Researcher: The target is a LuxR-family regulatory protein from Geodermatophilaceae, possibly a single domain of it.

Target sequence: MPSPPSTTPTAGVRPRSSLTGRDLEALRHLAAGRSTAAIAAAMSVSTNTVRTRIHRLQSKLDAPARDQVVPRARALGVL

Starting nanobody, numbered sequentially along the chain: QVQLQESGGGLVQAGGSLRLSCAASGRTFSSGTMGWFRQAPGKEREFVATILLSIGLSYYTDSVKGRFTISRDNAKNTVYLQMNSLKPDDTAVYYCAASRRNVLLLLKPEDYDYWGQGTQVTVSS

This is the structural model for those sequences.
């Protein structure tokens, strides 16, 4: 979602989202078929952090479900 | 054929802001990838930012994250680069590039088929 709306119209569409290095790291683990627990261990974060990132990846990649994240990433040339 | 025209470059003091525009003609803006590259004197053309036109997802080189924002205007076939907190190291000719491939991580100049003429950005200290 964009920042609170400006009182002055801006040219161009508001920025939506960007893919981060941590997003790419999580995507590589998902593509390797690793479990949430294995990803959390590999990235030194909690399993809740991994779940939250996967939900954000669904939104960023316009993937309707978790099992569509990797196929969608491949189709968009992220993987 | 796609023609790209950059504008918005200029001279600005460090800490300042500029917005670059890249107008595209002869091309639909509904899909494909557009990007910004820059070239400082004596250096190779380097990746700055890309945007997927289909869904608006972007990707940035590390040195500009948090300072630069790539965006698009669907109605005008235009892509923008908002550059905030400019530093002297940002001084370069900035080039707009386009590819029909719907692929976000087109990070090399060789990945792009269409280029603008470039616009100079000079950041004085």
């Amino acid at each position: 979602m964009p920042s609170p709306p400006s009182t002055t119209p801006t040219a161009g569409v508001r920025p939506r989202s960007s893919l981060t290095g941590r997003d790419l790291e999580a995507l590589r683990h998902l593509a390797a078929g690793r479990s949430t627990a294995a990803i959390a261990a590999a990235m030194s974060v909690s399993t809740n952090t991994v779940r939250t990132r996967i939900h954000r990846l669904q939104s960023k990649l316009d993937a309707p479900a978790r099992d569509q994240v990797v196929p969608r990433a491949r189709a968009l040339g992220v993987l | 054929q796609v023609q790209l025209q950059e504008s918005g470059g200029g001279l600005v003091q460090a800490g300042g802001s500029l917005r670059l525009s890249c107008a595209a003609s002869g091309r639909t803006f509904s899909s494909g990838t557009m990007g910004w590259f820059r070239q400082a004197p004596g250096k190779e053309r380097e990746f700055v930012a890309t945007i997927l036109l289909s869904i608006g997802l972007s990707y940035y080189t590390d040195s500009v994250k948090g300072r630069f924002t790539i965006s698009r205007d669907n109605a005008k076939n235009t892509v923008y680069l908002q550059m905030n907190s400019l530093k002297p190291d940002d001084t370069a000719v900035y080039y707009c590039a386009a590819s029909r491939r719907n692929v976000l991580l087109l990070l090399k100049p060789e990945d792009y088929d269409y280029w603008g003429q470039g616009t100079q950005v000079t950041v004085s200290s």

Modeller: All structures and changes in binding here are predictions, not measurements.

Researcher: What happens with Leu57→Asn in the binder's CDR2 and Leu105→Asn in its CDR3?

Modeller: The pair is predicted to be severely damaging. Leu57 lies against target Ser17, Ser18 and Lys60, and Leu105 against target Val78, but the mutant has no reliable placement. Losing two hydrophobic side chains may be the cause, though their shares cannot be separated. The starting design remains the reference, the best so far.

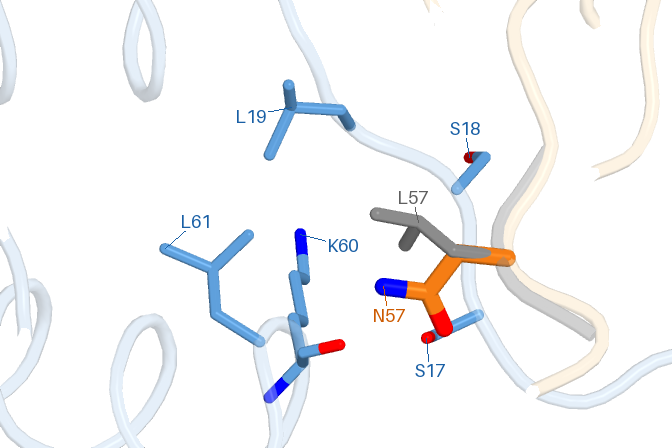
Leu57→Asn is overlaid on the earlier pose near target Ser17, Ser18 and Lys60, with the old side chain gray, the new one orange and target residues blue. Each close-up shows one of several predicted models, with close polar atoms joined by dashes; the text follows the consensus of the predictions, so the two can differ.

Researcher: And Leu57→Pro with Asn102→Tyr in CDR3?

Modeller: This ranks far lower. Asn102 only grazes target Ala75 and Leu76 in the reference, and the mutant's binding mode is uncertain. Proline could distort CDR2, or tyrosine could crowd the edge of the site.

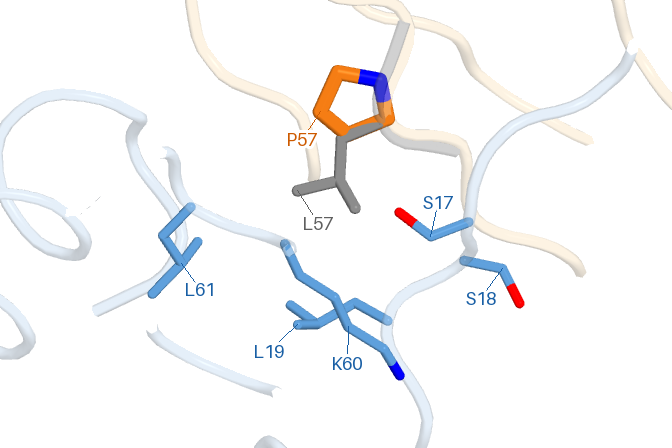
Leu57→Pro is overlaid on the earlier pose beside target Ser17, Ser18 and Lys60.

Researcher: What about two aromatics, Leu57→Phe and Leu104→Tyr?

Modeller: The mutant underperforms in silico. Phe57 trades target Ser17 for Leu19 and Leu61. Tyr104 keeps leucine's contacts with target Leu19 and Val78 and hydrogen-bonds to the Ser18 and Leu19 backbone, while its own backbone bond moves from Leu76 to Gly77. The pose shifts: binder Ser58 bonds to target Ser18 instead of Ser17, and binder Ile55 replaces Leu52 against target Leu76. The rings seem to fit only by displacing a better arrangement.

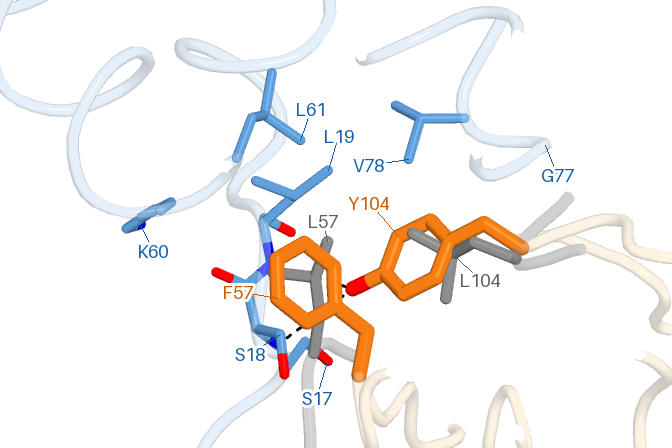
Leu57→Phe and Leu104→Tyr appear with target Ser18, Leu19, Lys60, Leu61, Gly77 and Val78.

Researcher: How do Asn102→Ile and Leu105→Phe fare?

Modeller: Binding is predicted to be much weaker. Leu105 rests on target Val78 in the reference, whereas the mutant cannot be placed with confidence. Both new side chains are hydrophobic, so that property alone appears insufficient in CDR3.

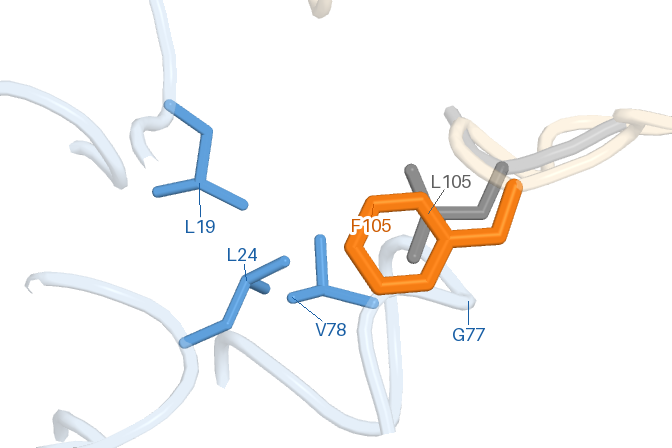
Leu105→Phe is shown with target Leu19, Leu24, Gly77 and Val78.

Researcher: What does Ile55→Val do in CDR2?

Modeller: It ranks lower. Ile55 brushes target Lys60, Arg72 and Leu76; valine, one carbon smaller, retains only a faint touch on Arg72, and the pose moves. Even light contacts may help seat this loop.

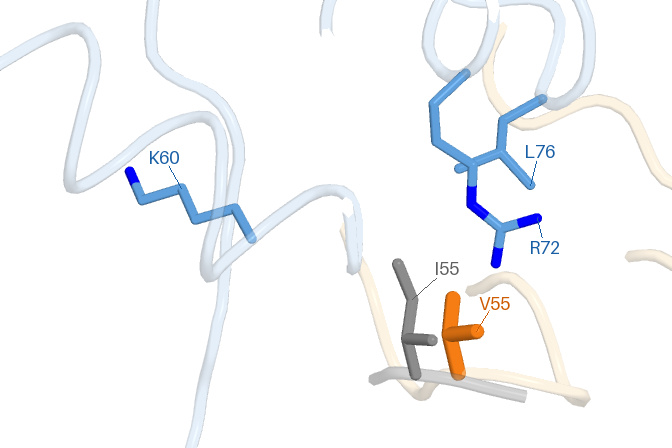
Ile55→Val is shown near target Lys60, Arg72 and Leu76.

Researcher: And Ser58→Tyr, also in CDR2?

Modeller: That is predicted to be highly damaging. Ser58 makes backbone-to-backbone hydrogen bonds with target Ser17 and Leu19, and its hydroxyl also bonds to the Ser17 backbone. Tyrosine yields no dependable pose, probably because its ring is too bulky where the chains run so close.

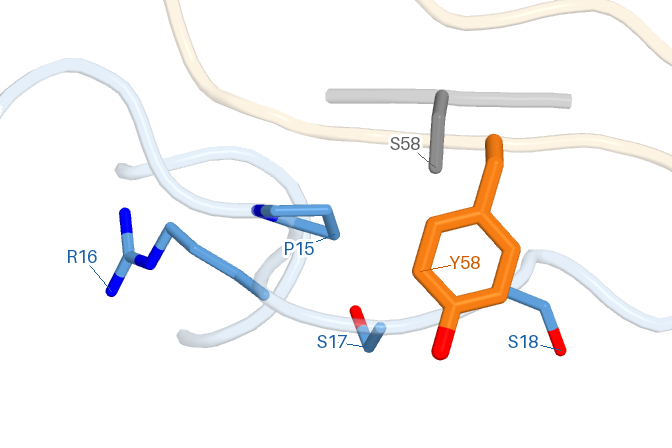
Ser58→Tyr appears beside target Pro15, Arg16, Ser17 and Ser18.

Researcher: What about Gly56→Asn in the same loop?

Modeller: It outperforms the reference in silico. Glycine hardly reaches target Arg16 and Ser17. Asn56 hydrogen-bonds to the target's Arg14 backbone, lies against Pro15 and Arg16, and pairs backbone to backbone with Ser17. Binder Ile55 also gains packing and a backbone hydrogen bond with Arg14. A short amide seems well suited to this loop's exposed backbone, and the mutant becomes the reference.

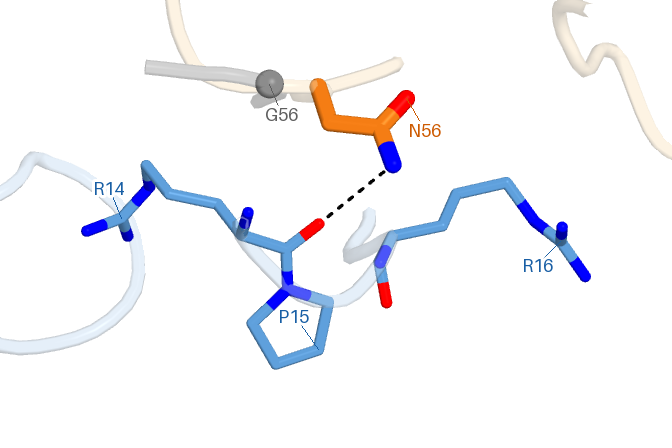
Gly56→Asn is shown with target Arg14, Pro15 and Arg16.

Researcher: From there, what do Asn56→Thr and Tyr59→Ile do in CDR2?

Modeller: They rank far lower, leaving the complex poorly defined. Threonine lacks the amide that reaches target Arg14, and isoleucine removes the ring covering target Leu19 and Leu24. Either loss could account for it.

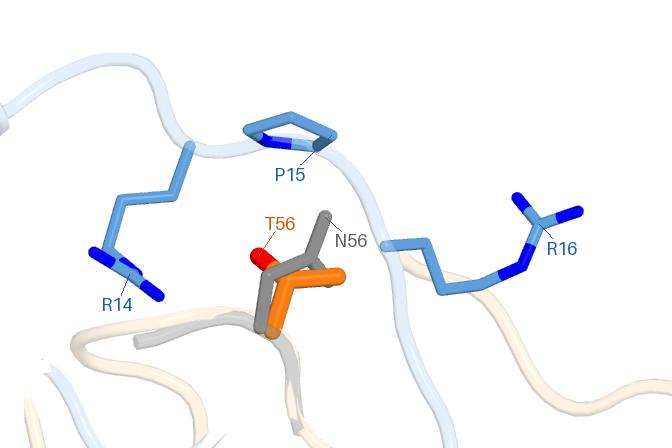
Asn56→Thr is overlaid on the earlier pose by target Arg14, Pro15 and Arg16.

Researcher: And Leu104→Phe alone?

Modeller: It is predicted to bind far more weakly. Leu104 nestles against target Leu19 and Val78 while its backbone bonds to Leu76; with phenylalanine, no convincing pose emerges. Together with the Tyr104 mutant, this suggests that the patch suits a branched aliphatic chain better than a ring.

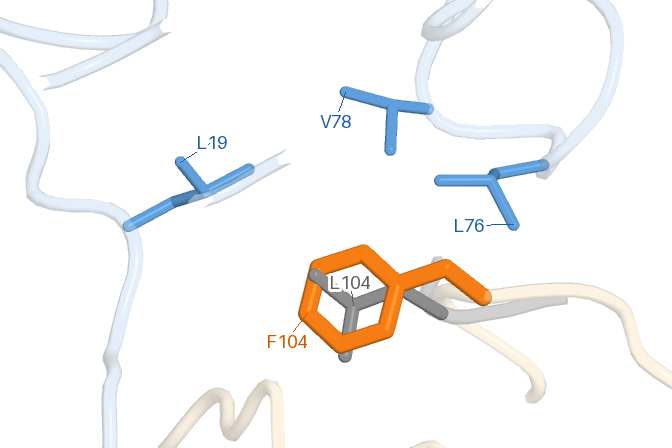
Leu104→Phe appears among target Leu19, Leu76 and Val78.

Researcher: How does Leu57→His compare?

Modeller: It underperforms badly in silico. Leu57 lies along target Ser17 and Ser18 in this reference, and the histidine mutant finds no settled position. A flat, polar ring may be a poor substitute for leucine's shape and hydrophobicity.

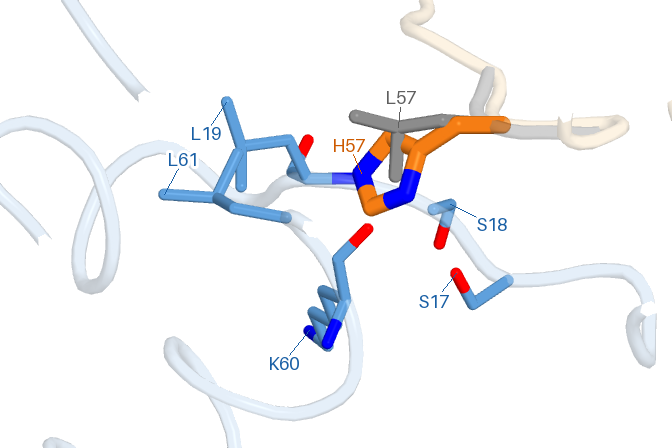
Leu57→His is overlaid on the earlier pose near target Ser17, Ser18 and Lys60.

Researcher: What about Asn102→Glu?

Modeller: It is predicted to be tolerated, ranking about level. Glutamate, like asparagine, only skims target Ala75 and Leu76, so the charge apparently finds little to gain or disturb. The reference keeps Asn102.

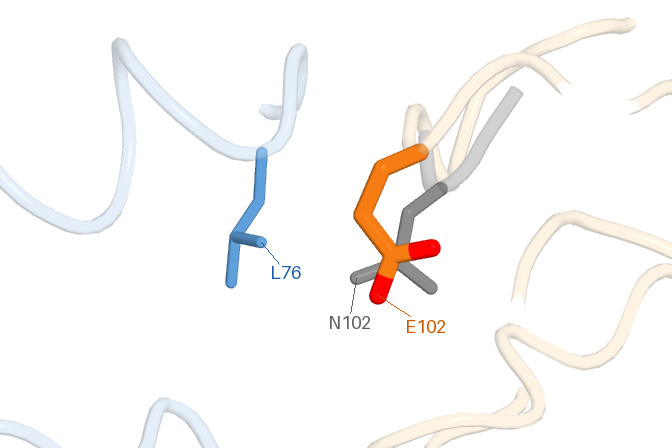
Asn102→Glu is shown beside target Leu76.

Researcher: And two charges, Asn56→Glu and Leu104→Lys?

Modeller: The pair is predicted to be very damaging, with no trustworthy binding mode. Glutamate is longer than the asparagine that bonds to target Arg14, and lysine would bring charge to hydrophobic Leu19 and Val78. Both are plausible causes.

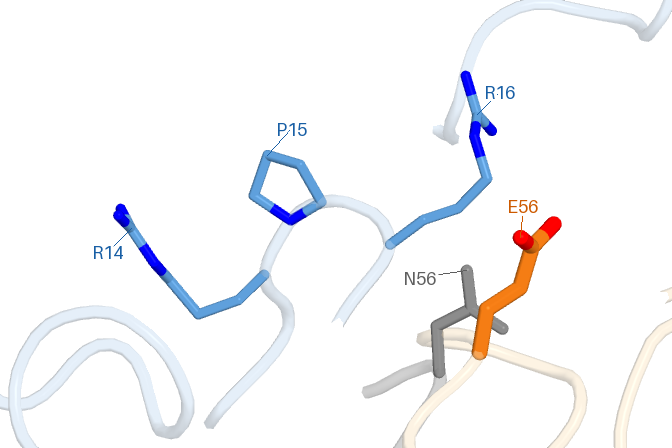
Asn56→Glu appears with target Arg14, Pro15 and Arg16.

Researcher: What happens with Leu57→Ile and Asn102→Leu?

Modeller: The mutant ranks far below the reference. Its placement is too uncertain to say what becomes of the contacts with target Ser17 and Ser18. Isoleucine branches closer to the backbone, which might disturb CDR2, but Leu102 could contribute too.

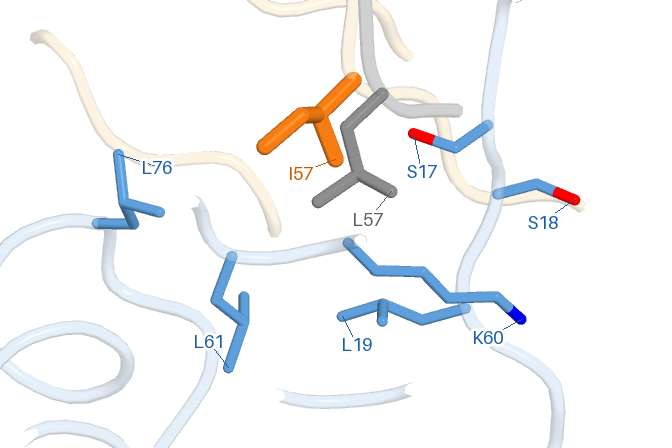
Leu57→Ile is shown with target Ser17, Ser18, Leu19 and Lys60.

Researcher: And Ser58→Thr with Val103→Ile in CDR3?

Modeller: Predicted binding is essentially unchanged. Thr58 preserves serine's hydrogen bonds to target Ser17 and Leu19 and adds contact with Arg16, while Ile103 sits against target Gly77 as valine does. There seems to be room for these small additions, but neither is carried forward.

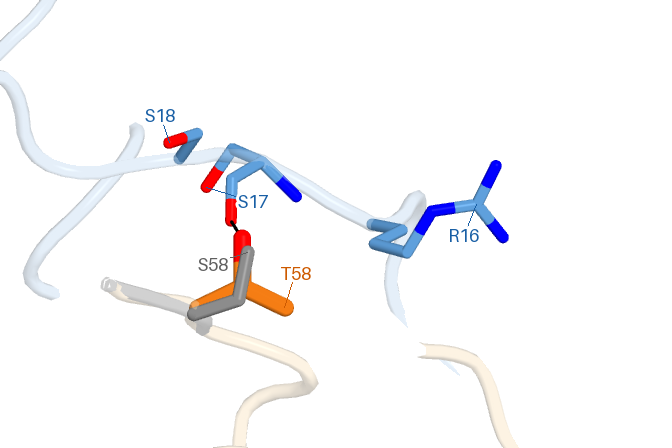
Ser58→Thr appears beside target Arg16, Ser17 and Ser18.

Researcher: What about Asn56→Gly with Leu107→Thr in CDR3?

Modeller: This underperforms by a wide margin in silico. Gly56 keeps only a light touch on target Ser17, and binder Ile55 loses its hold on Arg14, although Leu57 regains Lys60. Position 107 has no steady target contact either way. Losing asparagine is the likely cause, given its earlier effect alone, but an indirect cost from Thr107 remains possible.

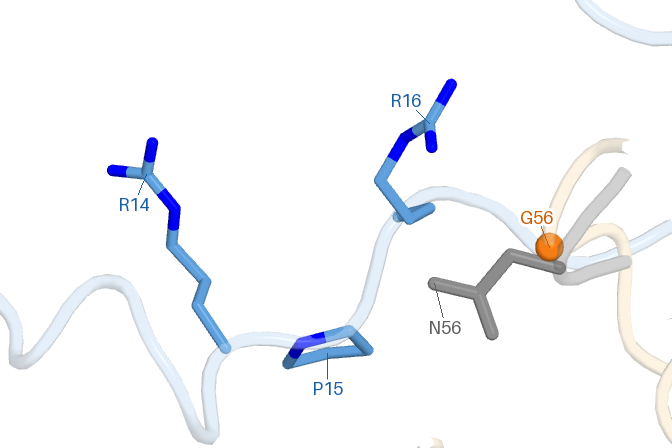
Asn56→Gly is shown with target Arg14, Pro15 and Arg16.

Researcher: How do Ile55→Leu and Ser58→Asp fare?

Modeller: The mutant is predicted to bind more tightly and becomes the reference. Leu55 gives up the backbone bond to target Arg14 but still contacts Arg14 and Leu61, adding Asp62 and Leu76. Asp58 keeps the backbone pairing with Ser17 and Leu19. It loses serine's side-chain bond to Ser17 but forms a salt bridge with Arg16 and a hydrogen bond to Ser18.

Elsewhere, binder Leu57 picks up target Lys60 and Val103 picks up Leu76, while binder Tyr60 leaves Ser18. Broader packing and complementary charge could both help; neither edit is isolated.

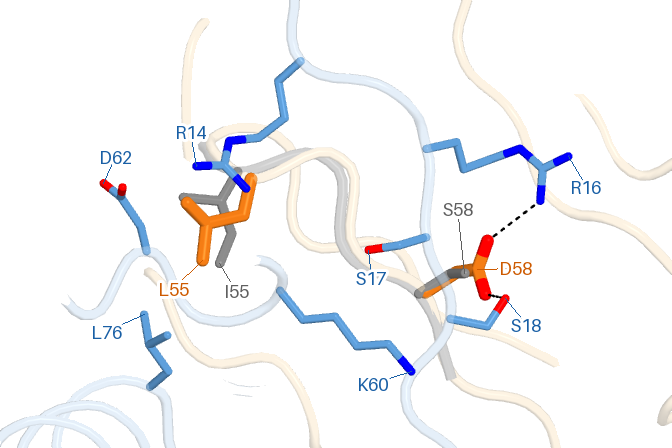
Ile55→Leu and Ser58→Asp appear with target Arg14, Arg16, Ser18, Asp62 and Leu76.

Researcher: On that reference, what do Leu55→Val and Tyr59→Arg do?

Modeller: They rank much lower, and the pose becomes unreliable. Valine probably cannot span target Arg14, Leu61, Asp62 and Leu76, consistent with its earlier showing. Arginine would also replace the ring on target Leu19 and Leu24 with a charged chain.

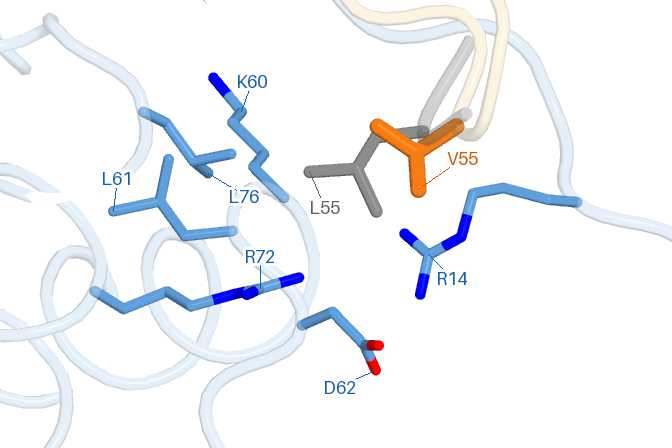
Leu55→Val is overlaid on the earlier pose near target Arg14, Leu61, Asp62 and Leu76.

Researcher: And Leu57→Ile by itself?

Modeller: It is predicted to be strongly damaging. Leucine fits against target Ser17, Ser18, Leu19 and Lys60, whereas isoleucine only brushes Ser17, Leu19, Lys60 and Leu61. Binder Tyr59 also loses target Leu19, and Val103 loses Leu76. As the two side chains are isomers, shape appears decisive.

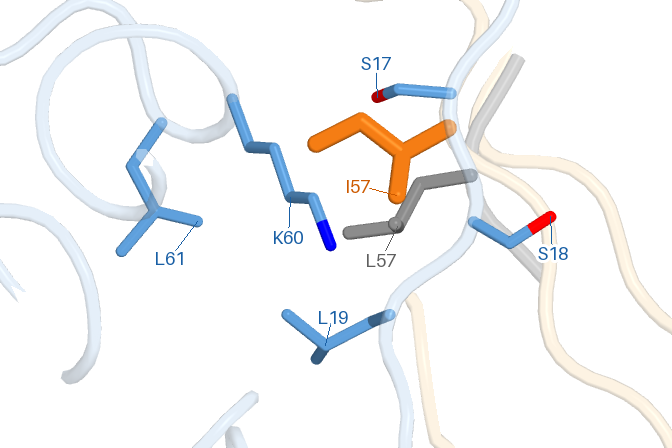
Leu57→Ile is shown among target Ser17, Ser18, Leu19, Lys60 and Leu61.

Researcher: Which design comes out best overall?

Modeller: The one carrying Ile55→Leu, Gly56→Asn and Ser58→Asp. It ranks far higher than the start, with a confidently predicted interface.

Final sequence: QVQLQESGGGLVQAGGSLRLSCAASGRTFSSGTMGWFRQAPGKEREFVATILLSLNLDYYTDSVKGRFTISRDNAKNTVYLQMNSLKPDDTAVYYCAASRRNVLLLLKPEDYDYWGQGTQVTVSS

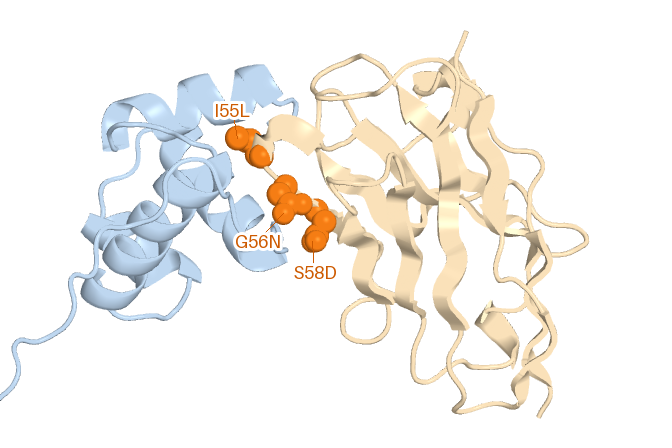
The whole final complex has the target in pale blue, the binder in pale orange and the side chains changed from the start as orange spheres.

Researcher: What does this target want from a binder?

Modeller: The predictions favor a CDR2 that follows the target loop from Arg14 to Leu19, backbone to backbone. That means a short amide at binder position 56, leucine specifically at 57, and a compact polar residue at 58. The best combination has Asp58 facing target Arg16 and Leu55 reaching Leu61 and Leu76.

They also favor keeping the hydrophobic cover: binder Tyr59 on target Leu19 and Leu24, Leu52 and Val103 on Leu76, Leu104 on Leu19 and Val78, and Leu105 on Gly77 and Val78. The case for Tyr59 and Leu105 rests on contacts and paired edits, and Leu52 is never varied. Peripheral position 102 accepts glutamate.

They argue against rings at 57, 58 or 104, valine at 55, a return to glycine at 56, and even isoleucine in place of Leu57.